# Shaping an antibody against a Sphingomonas PIN domain

The starting design is an antibody Fv that rests mainly its heavy-chain loops against helices and a connecting loop of a PIN domain-containing protein from Sphingomonas. All structures and binding outcomes here are computational estimates, and none has been measured.

Target: MRQVVDASVVLAFLLNEPGGDILVRDEGPFLLSTVTLAEILTKVIERELSADDVTLVLRRLPIQYIDHDRDDARRAADLRPLTIALGRSLGDRICLALAQRFDIPVLTADHAWAQLDIGIDVRLIR

Starting design: VH: QITLKESGPTLVKPTQTLTLTCTFSGFSLFDGLPMISWIRQPPGKALEWLASISVIDVKFYNPSLKSRLTVTKDTSKNQVVLTMTNMDPVDTATYYCAREYFGVFDYWGQGTLVTVSS VL: DIQMTQSPSSLSTSVGDRVTITCRASQDIGKWLAWYQQKPGKAPKLLIYDATTLQSGVASRFSGSGSGTDFTFTISSLQPEDVATYFCQQYDKWPLTFGQGTKLEIK

This is the structural model for those sequences.
């Protein structure tokens, strides 16, 4: 079953945190925005880990990368009024916009996302 | 077939440094990002986790022993090495390496007994 | 550190009996608990993870339940080959910690 993943899910996997193993145990595919990938690799570099090795690890997972296009940008902008009370970043809204685009659930490790009442199925990994 | 095997000295004198090597096969450290972990068990006592390392060099150490432990890897040889300094008779234990997925140890080596005595 | 306390420390029962072992965590660990079997002179063997999920190839007489701080491991009908020490282990937070074990014997 297709699901969008945010950066927190992929980082939980990379850092061996409980719940991140859904990327190994579930068949996928997991949809990942290329903007979210940039967030992930930025964190990897900040932690002085090898982005090349991380890329090799991620290539073996059932991840489908989706380029962020002009329509996705509009979807992310339109989510601002619906998410402003919870302070959702642009990165969060890009991830939610992708879930909206494909009408599929989004996985996150961030419990604050569960408070959103925006017509998107948000699921927690832990 | 997944295997792990510990190698190194079986007798160490107090104050010496223990170096153990885990050689594994049958899986890739890039497939699902397993960790290789070291766990010890003193005779008749509970298991104690020591250290874990992944292919991307995410490392964890037991805080009670962190100043004495170093874990490193050689991915090309399918090996992980544990170094433990300043050995003491209380460190006498069977030392295991194991494959760890997200905190769970699903395959274990046979273990190697390390005795620390004069 | 999260302390894991097992009860009882040892247990002697008969073949065919139902065996129950408990494990208590010093704080809420969700479902992040595993059970291992260790026969004398052997490495531990994973039986159960995520509190209730049976590892592939493990006999169905083994089961686990619980969440939060209180967990139970059950052997529905004890077999002679089940003589071993059983350990719980939490993996919610670092450091990973094990219970002290429950030694199971047959009368």
């Amino acid at each position: 079953m297709r699901q969008v993943v945010d950066a927190s899910v992929v980082l939980a996997f990379l850092l061996n945190e409980p719940g991140g193993d859904i990327l190994v145990r579930d068949e996928g595919p997991f949809l990942l925005s290329t903007v979210t990938l940039a967030e992930i690799l930025t964190k990897v570099i900040e932690r002085e880990l090898s982005a090349d090795d991380v890329t090799l690890v991620l290539r073996r997972l059932p991840i489908q990368y989706i380029d962020h296009d002009r329509d996705d940008a509009r979807r992310a902008a339109d989510l601002r009024p619906l998410t402003i009370a919870l302070g959702r970043s642009l990165g969060d809204r890009i991830c939610l916009a992708l879930a909206q685009r494909f009408d599929i659930p989004v996985l996150t490790a961030d419990h604050a996302w569960a408070q959103l009442d925006i017509g998107i199925d948000v699921r927690l990994i832990r | 077939q997944i295997t792990l095997k510990e190698s190194g000295p079986t007798l160490v004198k107090p104050t010496q440094t223990l170096t153990l090597t885990c050689t594994f096969s049958g899986f890739s450290l890039f497939d699902g990002l397993p960790m290789i972990s070291w766990i010890r068990q003193p005779p008749g006592k509970a298991l104690e986790w020591l250290a874990s390392i992944s292919v991307i060099d995410v490392k964890f150490y037991n805080p009670s022993l962190k100043s004495r432990l170093t874990v490193t890897k050689d991915t090309s040889k399918n090996q992980v090495v544990l170094t433990m300094t300043n050995m003491d008779p209380v460190d006498t234990a069977t030392y295991y390496c194991a494959r760890e997925y997200f905190g769970v140890f699903d395959y274990w080596g046979q273990g190697t007994l390390v005795t620390v005595s004069s | 550190d999260i302390q894991m306390t097992q009860s009882p420390s040892s247990l002697s029962t008969s073949v065919g009996d139902r065996v129950t072992i408990t494990c208590r965590a010093s704080q809420d660990i969700g479902k992040w608990l595993a059970w291992y079997q260790q026969k004398p002179g052997k490495a531990p063997k994973l039986l159960i993870y995520d509190a209730t999920t049976l590892q592939s190839g493990v006999a169905s007489r083994f089961s686990g339940s619980g969440s939060g701080t209180d967990f139970t491991f059950t052997i529905s009908s004890l077999q002679p080959e089940d003589v071993a020490t059983y350990f719980c282990q939490q993996y919610d937070k670092w450091p990973l910690t094990f219970g002290q074990g429950t030694k199971l014997e047959i009368k």

Numbering is sequential along each chain. Heavy-chain F30, L33, I56 and V58 cover a largely hydrophobic patch around target L14 and V57, while heavy-chain F102 lies by target N16. Light-chain W32 meets target P18 and R126.

## 1. Heavy-chain 56

What does I to V at heavy-chain position 56, in CDR-H2, do? It is predicted to be tolerated, with little change. Valine keeps target D53 and V54 but no longer reaches L14, suggesting that this contact is dispensable here. The start remains the running best.

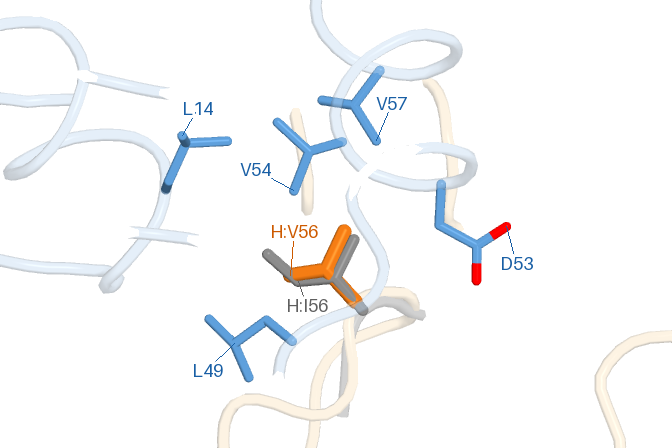
Heavy-chain I to V at position 56, old side chain gray and new orange, with target L14, D53 and V54 in blue. Throughout, dashed lines are the polar contacts of just the one model drawn; some don't hold up in repeat predictions, and the text doesn't count them.

## 2. Heavy-chain 33 and 102

How do heavy-chain L to V at position 33 and F to V at position 102 fare? They are predicted to weaken binding and are dropped. In CDR-H1, V33 loses target L14. In CDR-H3, V102 trades target F13, N16 and G20 for E17 and P18, giving up a backbone hydrogen bond to N16. Either smaller side chain could be responsible.

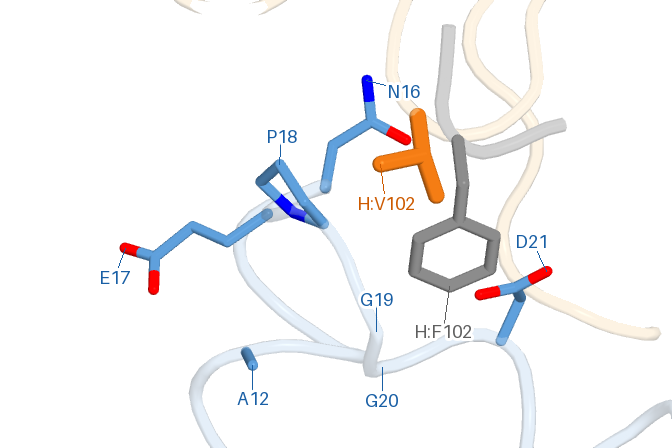
Heavy-chain F to V at position 102, beside target N16 through D21.

## 3. Heavy-chain 30

Does F to I at heavy-chain position 30 matter? The predicted effect is about neutral, so the running best stays. This CDR-H1 residue keeps target V57 and R60 but leaves D53 and L56. The aromatic ring seems replaceable by this branched hydrophobic group.

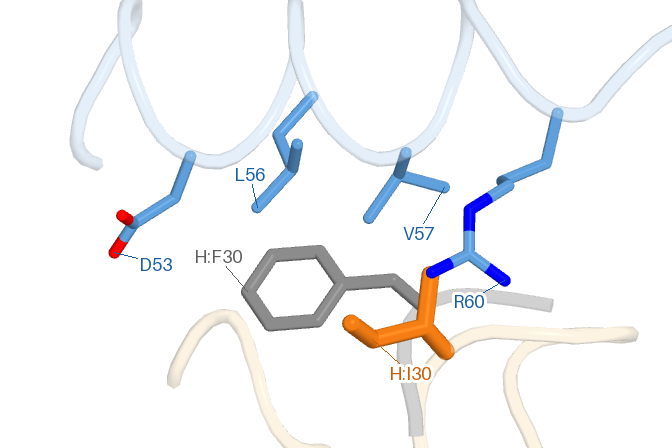
Heavy-chain F to I at position 30, with target D53, L56, V57 and R60.

## 4. Heavy-chain 55

What about V to N at heavy-chain position 55? It is predicted to be very damaging and is discarded. Valine only grazes target D53 and V57, yet the mutant cannot be placed reliably on the target. A polar amide may disturb CDR-H2, though the contacts cannot show this.

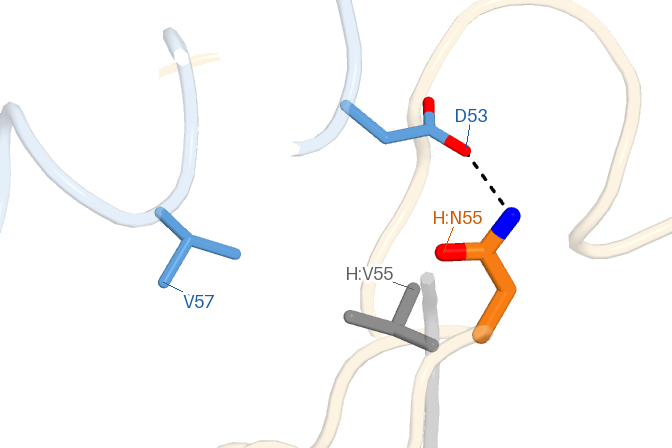
Heavy-chain V to N at position 55, near target D53 and V57.

## 5. Heavy-chain 33

What follows from L to N at heavy-chain position 33? It is predicted to strengthen binding, and this mutant becomes the running best. Leucine simply rests against target F13, L14 and V57. Asparagine still touches F13 and V57, but also hydrogen-bonds to the backbone of F13 and L14, while its own backbone bonds to target N16.

Helix ends often expose unpaired backbone groups, which a small amide can satisfy. That probably outweighs the lost bond from heavy-chain E100 to target N16 and the reduced packing on target R60.

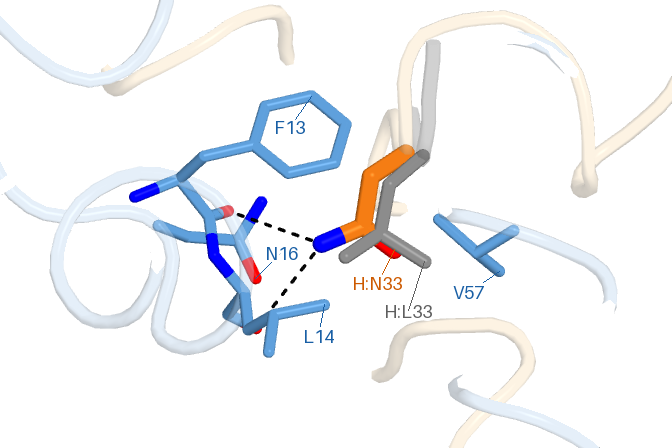
Heavy-chain L to N at position 33, among target F13, L14, N16 and V57.

## 6. Heavy-chain 28 and 35

What happens with heavy-chain S to T at position 28 and M to I at position 35? The predicted effect is strongly negative, and neither is kept. Position 28 still brushes target R60 and position 35 still meets target N16, so the contacts leave the drop unexplained.

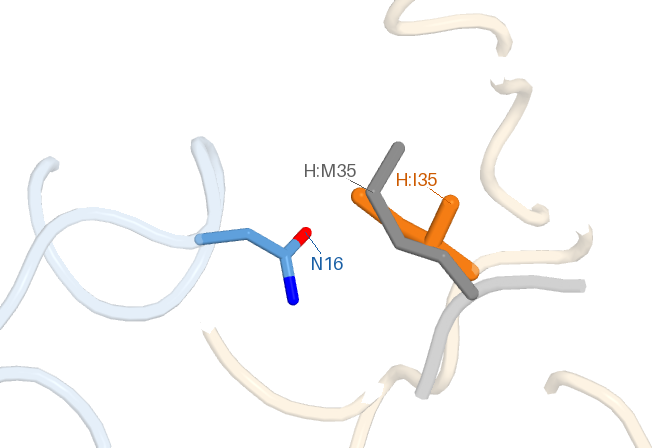
Heavy-chain M to I at position 35, next to target N16.

## 7. Heavy-chain 54

How does S to Y at heavy-chain position 54 turn out? The mutant is far less likely to bind, by the model, so serine stays. Serine sits just within reach of target N16, and with tyrosine no dependable bound arrangement emerges. There may be no room for a ring.

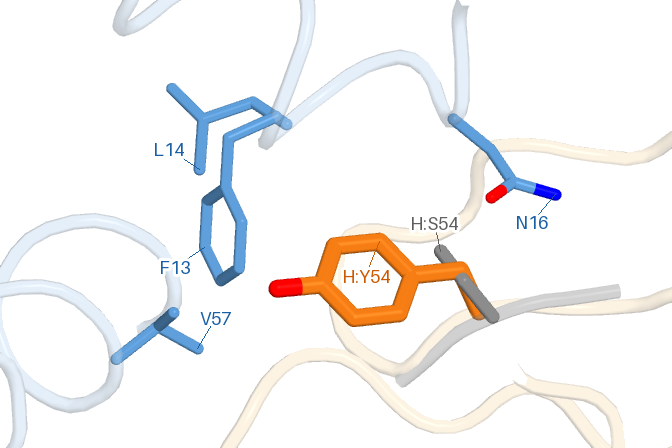
Heavy-chain S to Y at position 54, with target F13, L14, N16 and V57.

## 8. Heavy-chain 33 and 101

What comes of heavy-chain N to G at position 33 with Y to V at position 101? The pair is predicted to weaken binding greatly and is set aside. Glycine loses asparagine's hydrogen bonds, and valine loses tyrosine's hold on target D21 and V24. Both losses plausibly contribute.

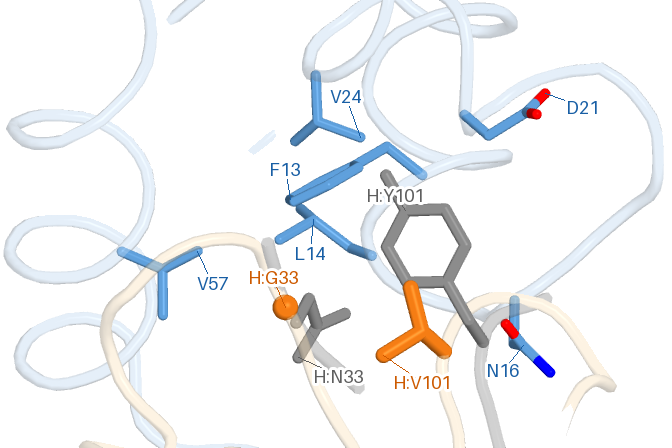
Heavy-chain N to G at position 33 and Y to V at position 101, with target F13, L14, D21 and V24.

## 9. Heavy-chain 32 and 101, light-chain 32

How do heavy-chain G to V at position 32 and Y to F at position 101 combine with light-chain W to L at position 32? Together they are predicted to be advantageous, and all enter the running best. Heavy-chain V32 settles against target V24, and F101 retains target D21 and V24. Light-chain L32 gives up target G19 and R126 and only skims P18.

Elsewhere, heavy-chain F102 gains target E17, while heavy-chain D31 loses its salt bridge to target R60. More hydrophobic cover around target V24 may help, but no single mutation can be credited.

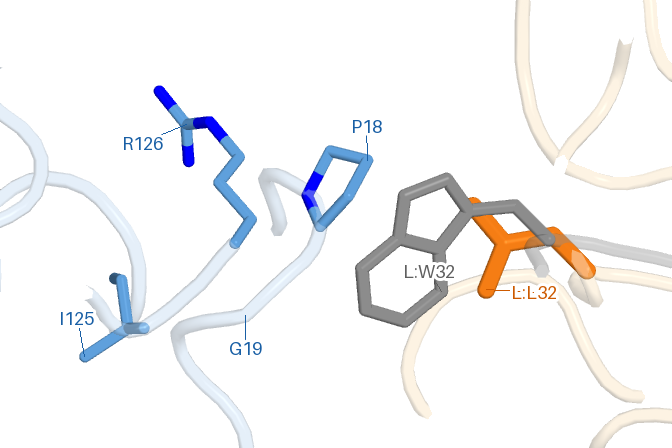
Light-chain W to L at position 32, near target P18, G19 and R126.

## 10. Heavy-chain 31 and 56, light-chain 32

What of heavy-chain D to E at position 31 and I to V at position 56, plus light-chain L to W at position 32? The set is predicted to be highly damaging and is dropped. Tryptophan regains target P18 and R126, valine again loses target L14, and glutamate, like aspartate, hardly reaches target R60. Valine alone is tolerated in mutant 1, so the other mutations or the changed background may be responsible.

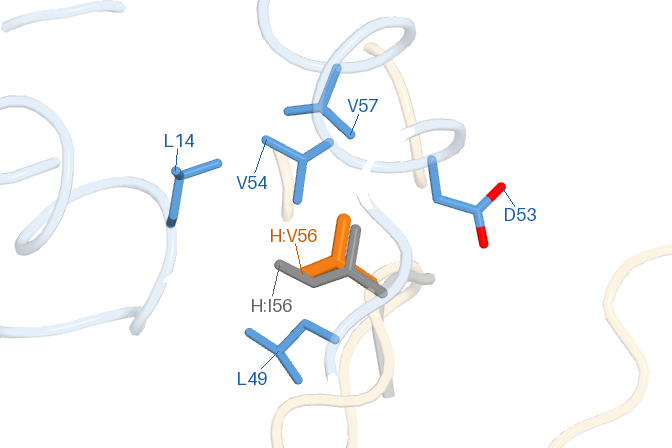
Heavy-chain I to V at position 56, facing target L14, D53 and V54.

## 11. Heavy-chain 30, light-chain 49

Where do heavy-chain F to N at position 30 and light-chain Y to W at position 49 lead? They are predicted to weaken binding sharply, leaving the running best unchanged. Asparagine exchanges packing on target D53, L56 and V57 for a backbone hydrogen bond to R60. In the framework, tryptophan leans on target R25 where tyrosine hydrogen-bonds to it. Either exchange could be costly.

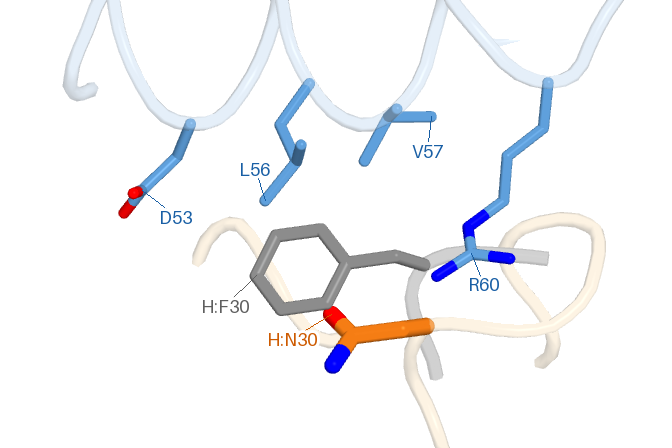
Heavy-chain F to N at position 30, beside target D53, L56, V57 and R60.

## 12. Heavy-chain 33 and 101, light-chain 49

What results from heavy-chain N to L at position 33 and F to H at position 101, with light-chain Y to E at position 49? By the model, this mutant is much less likely to bind, and it is discarded. Leucine cannot supply the amide's hydrogen bonds, histidine loses target D21 and scarcely meets V24, and glutamate forms no lasting contact with target R25. An opposite charge nearby does not guarantee a salt bridge.

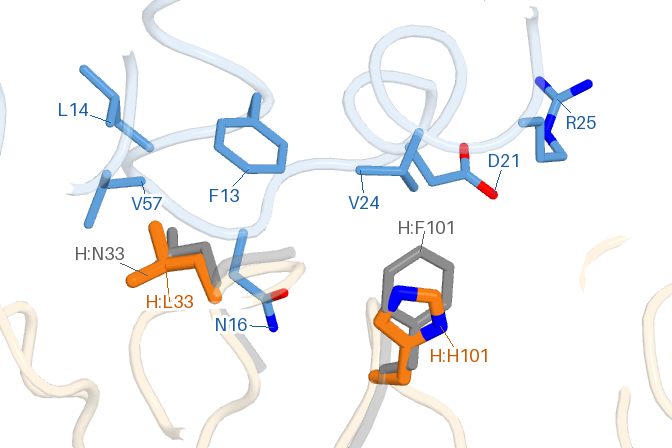
Heavy-chain N to L at position 33 and F to H at position 101, with target F13, L14, D21 and V24.

## 13. Heavy-chain 32 and 60

What is the effect of heavy-chain V to G at position 32 and F to N at position 60? The predicted effect is positive, and both join the running best. Glycine loosens contact with target V24, and asparagine gives up faint contacts with target L15 and N16. Heavy-chain F102 loses target E17, but heavy-chain D31 recovers its salt bridge to target R60. Glycine's flexibility may permit that bridge, although the mutations are not tested separately.

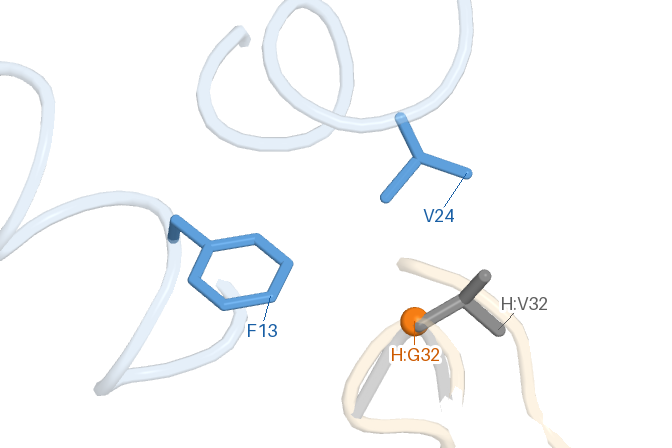
Heavy-chain V to G at position 32, near target F13 and V24.

## 14. Heavy-chain 28, 30 and 56

How do heavy-chain S to Q at position 28, F to L at position 30 and I to Y at position 56 perform? They are predicted to be severely damaging, and none is kept. Glutamine hydrogen-bonds to target R60, leucine trades target D53 for R60, and tyrosine adds target V57 and a bond to the L14 backbone. Heavy-chain N33 loses target V57, so crowding may offset the new contacts.

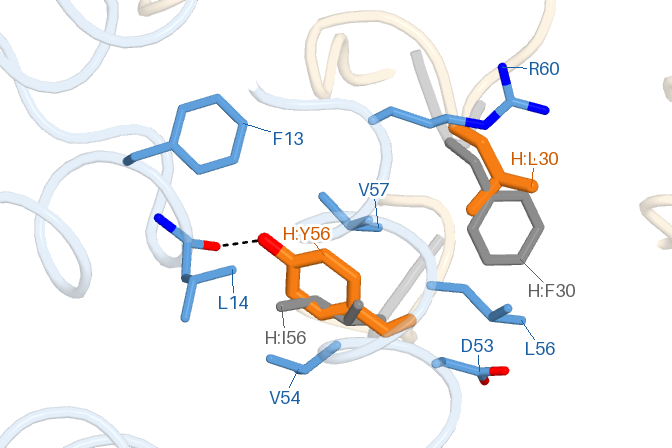
Heavy-chain I to Y at position 56 and F to L at position 30, with target L14, D53, V57 and R60.

## 15. Heavy-chain 35, 56 and 58

What do heavy-chain M to H at position 35, I to L at position 56 and V to Q at position 58 bring? The predicted effect is large and negative, so the running best stands. Histidine keeps target N16, leucine adds target V57, and glutamine bonds to the target L14 backbone. However, heavy-chain N33 loses target V57 and its bond to N16, and heavy-chain F101 loses target D21. The new contacts may displace more useful ones.

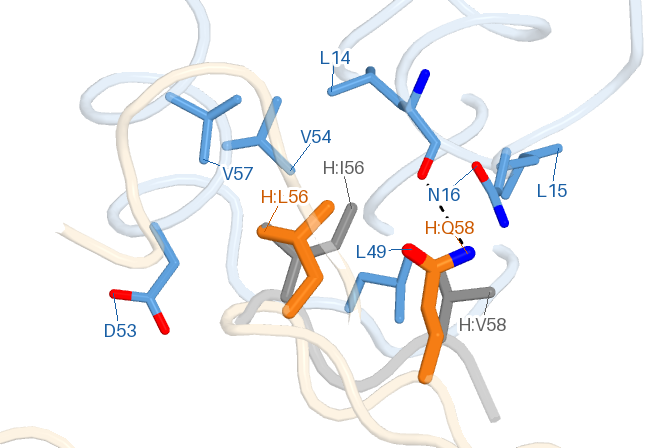
Heavy-chain I to L at position 56 and V to Q at position 58, with target L14, L15 and V57.

## What the target favors

Mutant 13 is the overall best, predicted to bind far better than the start. It carries heavy-chain L to N at position 33, F to N at position 60 and Y to F at position 101, plus light-chain W to L at position 32.

Final design: VH: QITLKESGPTLVKPTQTLTLTCTFSGFSLFDGNPMISWIRQPPGKALEWLASISVIDVKNYNPSLKSRLTVTKDTSKNQVVLTMTNMDPVDTATYYCAREFFGVFDYWGQGTLVTVSS VL: DIQMTQSPSSLSTSVGDRVTITCRASQDIGKLLAWYQQKPGKAPKLLIYDATTLQSGVASRFSGSGSGTDFTFTISSLQPEDVATYFCQQYDKWPLTFGQGTKLEIK

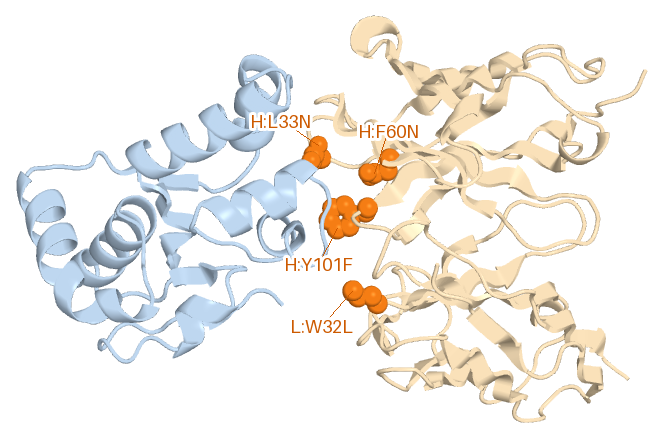
The final complex, target pale blue and binder pale orange, with side chains that differ from the start as orange spheres.

The predictions most clearly favor a small amide at heavy-chain 33, bonding to the backbone of target F13 and L14. Around it, they favor hydrophobic heavy-chain residues: F or I at 30 against target V57, I or perhaps V at 56 against target V54, and aromatic rings at 101 and 102 against target V24 and F13. Heavy-chain D31, M35 and V58 and light-chain L32 complete the confidently modelled interface, meeting target R60, N16, L15 and P18 respectively.

They disfavor bulky tyrosine at heavy-chain 54 and polar asparagine at 55, although both positions start with little target contact. Less certainly, the combined mutants argue against shrinking the CDR-H3 rings, replacing heavy-chain M35, or adding contacts at the expense of those made by heavy-chain N33.